Design review of a minibinder against a Meloidogyne incognita papain-family protein

The target is a peptidase C1A papain C-terminal domain-containing protein from Meloidogyne incognita, possibly a single domain of it: MALTSVGTLGGEANIKSQLENGPVSAAFVVYEDFNAYTDGVYRHVTGKVKGGHAVVIVGYGTATCNGEKVPFWIIRNSWGPKWGKGGFFYIRRGKDECNIETRGIAYATPKI

The starting design is a minibinder of 63 residues: MRLFHIEETGDRYIVEASNVPEKDVKRDVKKFLKRITGKEFKKVRVVEKKDKNGNKYYRVYAR

In silico complex, binder last:
Amino acid sequence: MALTSVGTLGGEANIKSQLENGPVSAAFVVYEDFNAYTDGVYRHVTGKVKGGHAVVIVGYGTATCNGEKVPFWIIRNSWGPKWGKGGFFYIRRGKDECNIETRGIAYATPKI
Amino acid sequence: MRLFHIEETGDRYIVEASNVPEKDVKRDVKKFLKRITGKEFKKVRVVEKKDKNGNKYYRVYAR
């Protein structure tokens, strides 16, 4: 007996909280420099907008690189298991990178 | 299995997971980490935790 509804509130803190309940649908702005992603934490640096793209946020984390903590989201892409990190990618968290924290956020919420 | 938090420091990971039987959590977390990193993790330790609502989850240390 589980009742759910759809929540759409974005923002880093709320998305982190909602991930304890399940995956979060999202979208982001794809730039040309995303085409070269293979590993690591993506951040847009160069290139033109290519369009919007729907993805799923499945978790979050922090990597330590050269003594610097880099917060990231773990994103499931839809371009097959050979793309990126086994079909996933990491994108910067906390800066609304490419609108990942604000564009098209949706998730199921328990009513009780 | 639901994964909701990963800490990555060098080649070490802390993963928080739920909706997985305790007997399967090592295998399933190792499988996920291999998928996203390409690496086999030899040393895996699991600690059972409770969230704010009293729901069980696992914190998994892997290296």

The site has three parts. The binder's first strand pairs with the target strand running from V58 to T64, with binder I6 and E8 making the backbone hydrogen bonds. The binder's first helix lays F32, R35 and I36 against target F88, beside the loop that holds K85 and G86. Near the binder's N-terminus, R2 reaches target E20, N21 and G22.

All structures and binding changes here are computed predictions, not laboratory measurements. Each mutant is made from the template, meaning the best design so far, and compared with it. Edits always name binder residues.

The predicted outcome of R2→S, L3→M, F4→M and F32→A is a large loss of binding. In the template, R2 hydrogen-bonds to the backbone of target E20 and N21, F32 rests on target F88, and L3 and F4 only graze the target. The mutant cannot be placed reliably, so its contacts are unknown. Losing an aromatic ring from the helix face is a plausible cost, but the edits cannot be separated.

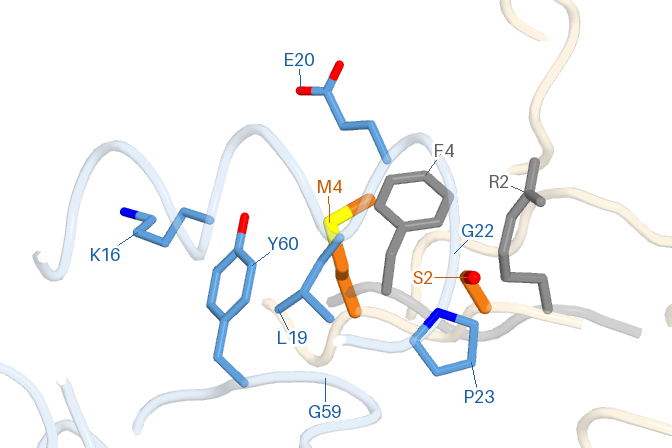
F4→M and R2→S near target L19, E20, G22 and Y60, with old side chains in gray, new ones in orange and target residues in blue. The close-ups each come from a single predicted structure, whose polar contacts are dashed; the text counts only contacts that most of the models share.

The L3→I, F4→M, E8→Y and I36→F mutant is one to drop, as it is predicted to bind far worse. Binder E8 normally lies against target A63, and binder I36 against target F88. Both become bulky aromatics, which may crowd the strand and helix contacts together, though there is no dependable complex in which to check.

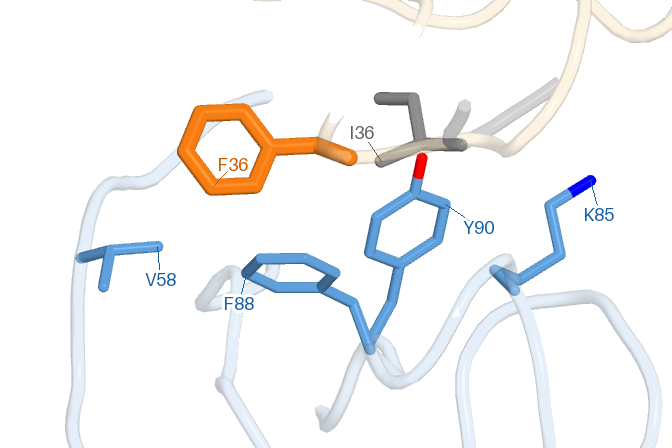
I36→F with target V58, K85, F88 and Y90.

The predicted effect of I36→V on binding is detrimental. This helix residue touches target F88 with its side chain and makes a backbone hydrogen bond to target K85. Valine keeps the branched, hydrophobic character but is a carbon shorter, and with it the binder's placement becomes uncertain. That suggests the position needs isoleucine's full reach.

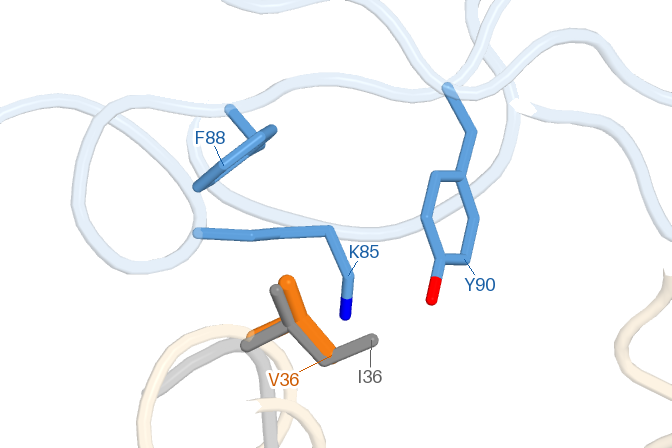
I36→V with target K85, F88 and Y90.

The computed outcome of H5→P, E7→F, F32→A and I36→E is a large loss of binding. In the template, H5 leans on target Y60, E7 brushes target T62, and F32 and I36 cover target F88. No clear binding mode remains. Proline lacks a backbone NH and fits strands poorly, while the helix edits remove hydrophobic surface and add a charge, so either region could be responsible.

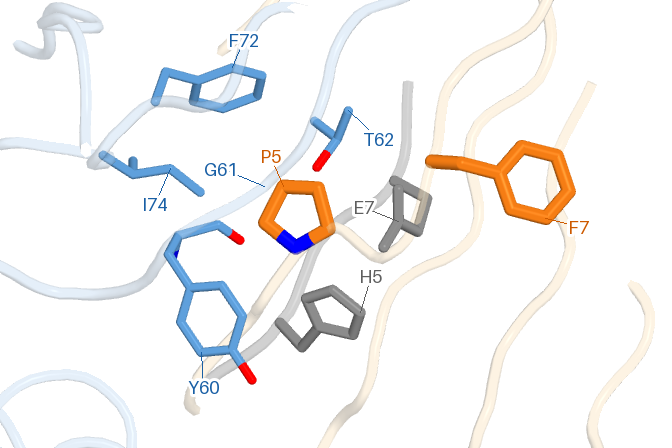
H5→P and E7→F, laid onto the template's pose, near target Y60, G61, T62, F72 and I74.

The R35→P mutant is dropped, with weaker binding expected. Binder R35 hydrogen-bonds to the backbone of target G86 and lies against G86 and F88. Proline cannot offer that bond and tends to distort a helix. Either effect could explain why the mutant finds no settled position on the target.

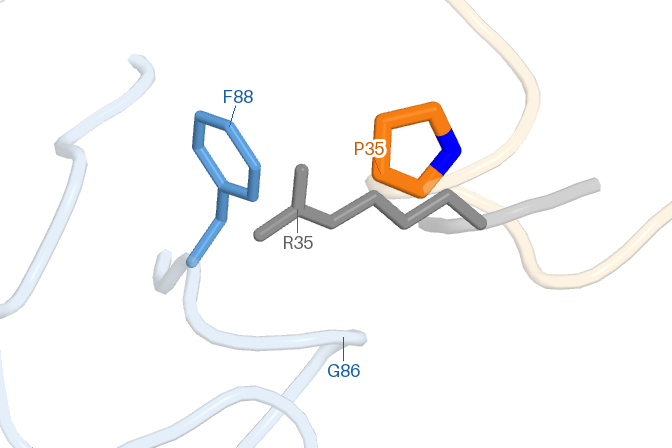
R35→P with target G86 and F88.

The modelled effect of E48→K on binding is favorable, and the edit enters the template. The position is on the binder's third strand, where neither glutamate nor lysine keeps a contact with the target. The charge reversal may act through the binder's own fold, but the contacts do not explain the gain.

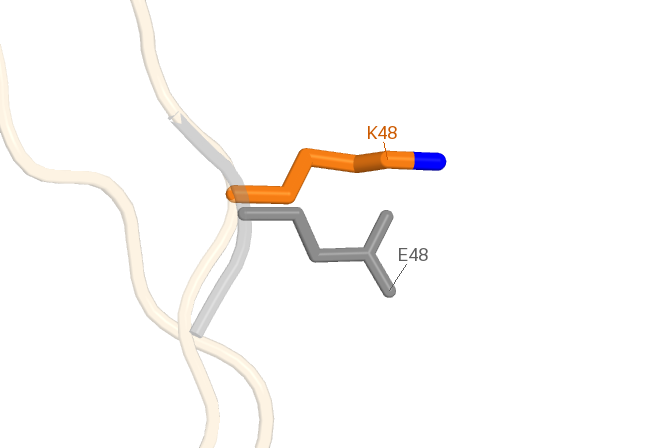
E48→K, with no target residue close enough to draw.

The predicted outcome of P21→E is a loss of binding, so proline stays. This binder loop residue has no lasting contact with the target before or after the edit. Proline restricts the backbone, so a looser loop is one possible cause.

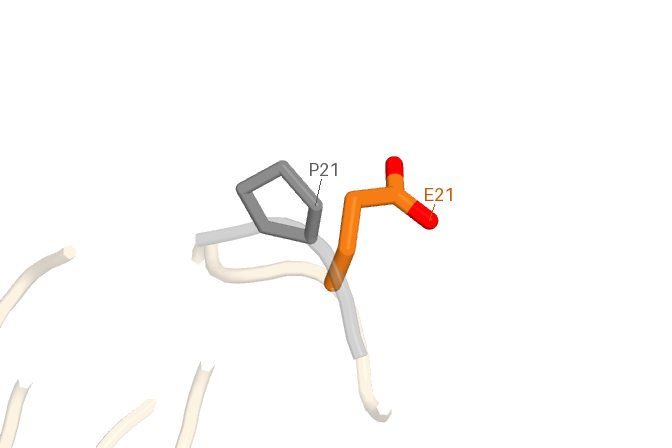
P21→E, with no target residue within drawing range.

The A62→L mutant is a keeper, predicted to bind far better, and it becomes the template. Position 62, on the binder's fourth strand, holds no contact with the target as either residue. The change appears elsewhere: binder E8 now lies against target Y90 and hydrogen-bonds to it, a natural pairing for a carboxylate and a tyrosine hydroxyl. The larger leucine may fill space within the binder and adjust how its first strand is presented.

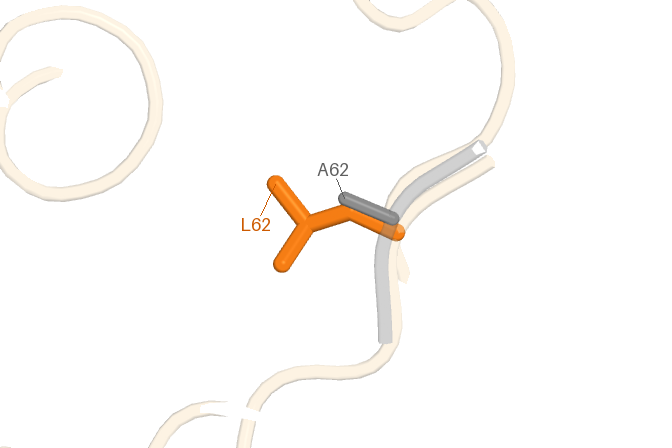
A62→L, with no target residue near enough to show.

The computed effect of L3→A, F4→M, E7→Q and E8→Q on binding is strongly detrimental. All lie on the pairing strand. In the current template, L3 skims the target, F4 shares a backbone hydrogen bond with target Y60, E7 bonds to target T62, and E8 bonds to target Y90. The mutant gives no trustworthy complex. Neutral glutamine may be a poorer partner for Y90 than glutamate, but that edit is not tested alone.

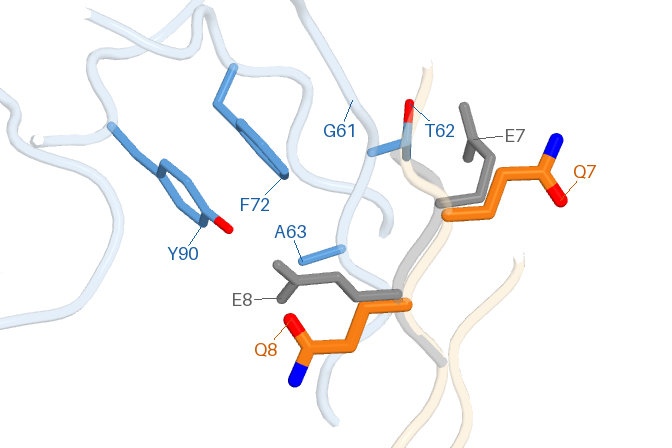
E8→Q and E7→Q with target G61, T62, A63, F72 and Y90.

The predicted outcome of R2→P, H5→E, E7→Q and V20→I is a gain in binding, and all four edits carry forward. Binder E5 keeps histidine's packing against target Y60 and adds a hydrogen bond to it, again pairing glutamate with tyrosine. P2 gives up arginine's bonds to the backbone of target L19 and E20, but binder L3 now settles against those residues and binder M1 against target P23. Q7 loses the hydrogen bond to target T62, and loop position 20 of the binder stays out of steady contact. The new bond and the repacked N-terminus plausibly outweigh the losses, though no single edit can take the credit.

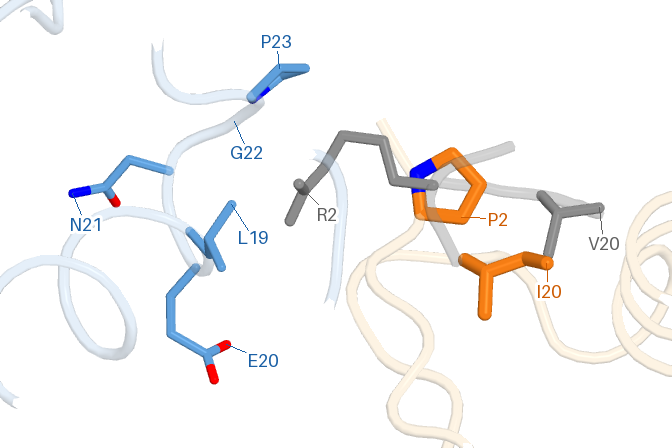
R2→P and V20→I with the target stretch from L19 to P23.

The I36→K mutant is dropped, as it is expected to bind far worse. In the template, I36 sits against both target F88 and Y90. Lysine would bring a charge to this aromatic patch, and the binder no longer docks convincingly. Together with the valine result, this suggests that both hydrophobicity and size matter here.

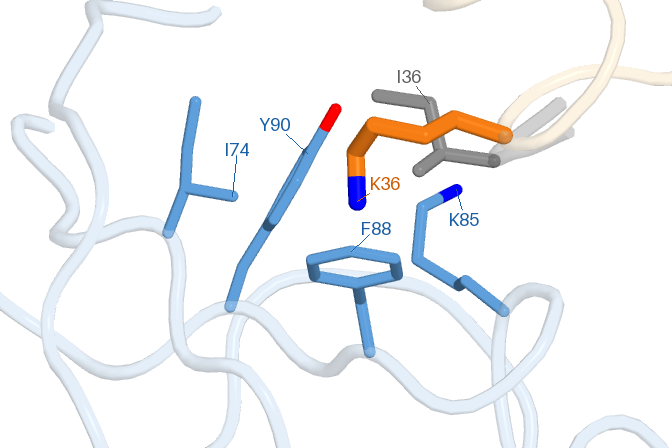
I36→K with target I74, K85, F88 and Y90.

The predicted effect of K39→R on binding is neutral, and the template keeps lysine. Neither residue engages the target consistently from this binder loop, and the positive charge is conserved, which fits the lack of change.

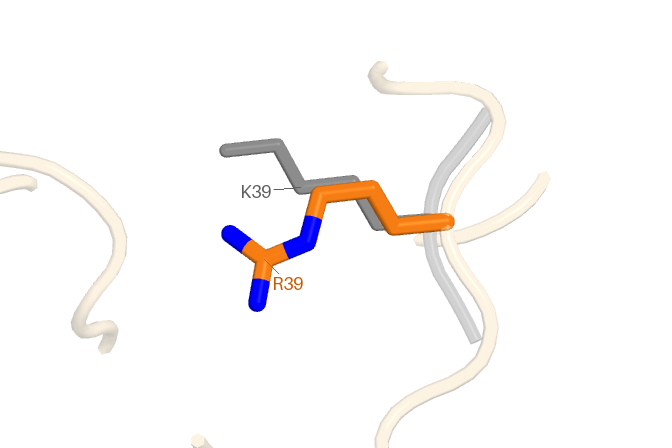
K39→R, with no target residue close enough to draw.

The modelled outcome of M1→I, L3→F, I6→V and S18→R is a large loss of binding. Locally, much looks intact. Binder V6 keeps the backbone bonds to target Y60 and T62 and the contact with I74, binder F3 extends its packing to target G59 and Y60, and binder R18 newly reaches target E20. However, I1 nearly loses touch with target P23, binder F4 loses its backbone bond to target Y60, and the helix loses the packing of F32 on target F88 and of R35 on target G86. The edits may shift the whole binder, so that added contacts come at the expense of established ones.

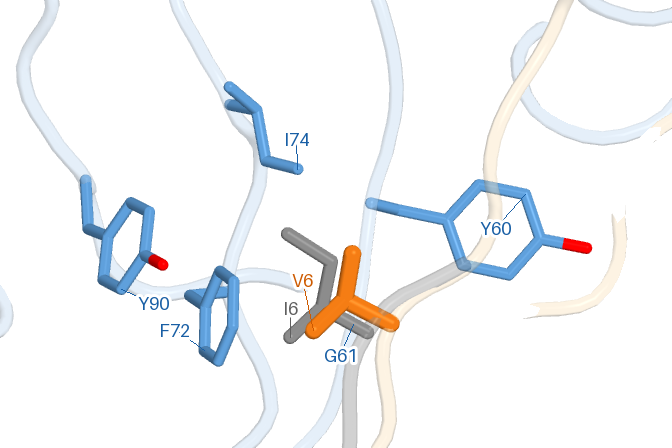
I6→V with target Y60, G61, F72, I74 and Y90.

The N53→K mutant shows no real gain or loss in predicted binding and is not carried forward. The edit adds a charge in a binder loop where neither side chain has a stable partner on the target.

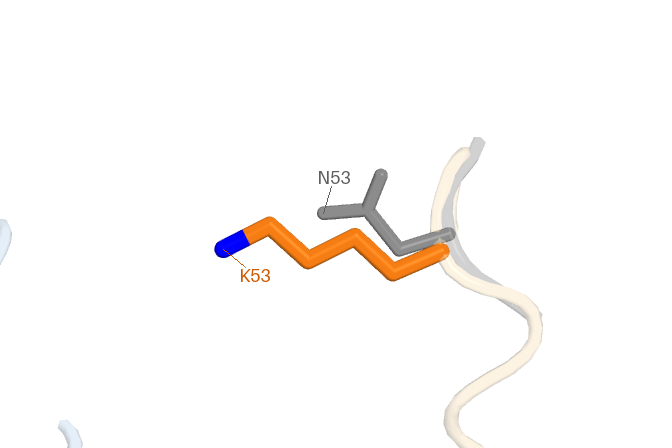
N53→K, with no target residue near enough to show.

The expected effect of M1→F, L3→F, R35→W and I36→V on binding is strongly detrimental. In the template, M1 and L3 cover target P23, L19 and E20, while R35 and I36 hold the region around target F88. The mutant's position is too uncertain to read contacts from. Tryptophan is unlikely to reproduce arginine's bond to target G86, and valine is already unfavorable alone in the starting design, but the new N-terminal rings may contribute too.

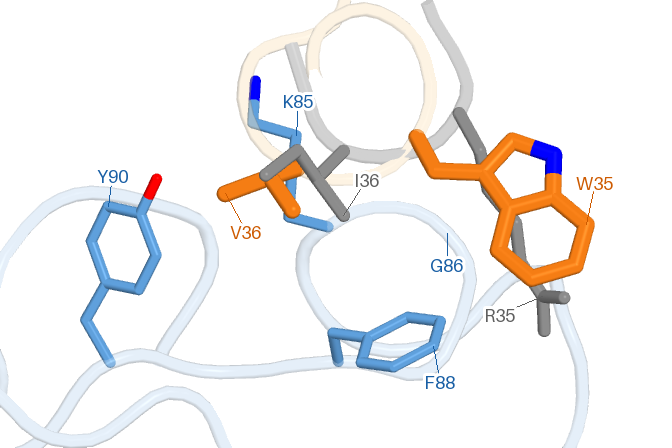
R35→W and I36→V with target K85, G86, F88 and Y90.

The predicted outcome of M1→Q, E8→L, T9→V and I36→V is a large loss of binding. Binder L8 keeps the backbone pairing with target T62 and T64, but its side chain cannot hydrogen-bond and no longer meets target Y90. V36 touches target I74 and F88, yet also loses Y90, along with the backbone bond to K85. Q1 moves from target P23 to N21, and V9 scarcely reaches target T64, where threonine lay close. Binder I6 gains a contact with target F72, but the hydrogen bonds from binder F4 and E5 to target Y60, and from binder N19 to target E20, disappear. A poorer hold on both tyrosines is a reasonable explanation for the combined result.

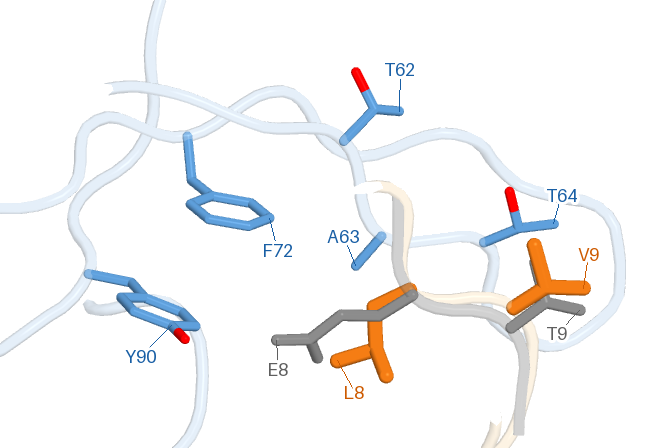
E8→L and T9→V with target T62, A63, T64, F72 and Y90.

The best design overall carries R2→P, H5→E, E7→Q, V20→I, E48→K and A62→L. Its interface is modelled with confidence, and it is predicted to bind far better than the starting design: MPLFEIQETGDRYIVEASNIPEKDVKRDVKKFLKRITGKEFKKVRVVKKKDKNGNKYYRVYLR

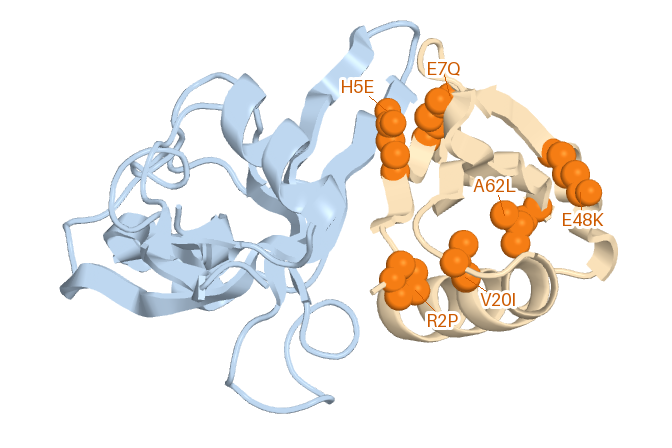
The whole final complex, with the target in pale blue, the binder in pale orange and side chains that differ from the start as orange spheres.

The predictions favor a binder strand that pairs with target Y60, T62 and T64 through the backbone of positions 4, 6 and 8. On that strand, the best design has isoleucine at 6 against target I74, and glutamates at 5 and 8 to hydrogen-bond with target Y60 and Y90. On the helix, the predictions favor an aromatic ring at 32 over target I74 and F88, arginine at 35 for the backbone of target G86, and isoleucine at 36 against target F88 and Y90. At the N-terminus, methionine at 1 and leucine at 3 supply nonaromatic, hydrophobic packing on target P23, L19 and E20. The preference at 36 is the best supported, while most of the others rest on grouped edits.

The predictions argue against proline in the pairing strand or the contact helix, a shorter or charged residue at 36, and, less certainly, replacing glutamate at 8 or adding aromatic bulk at the N-terminus. They also favor lysine at binder position 48 and leucine at 62, so residues outside the interface deserve attention alongside those that touch the target.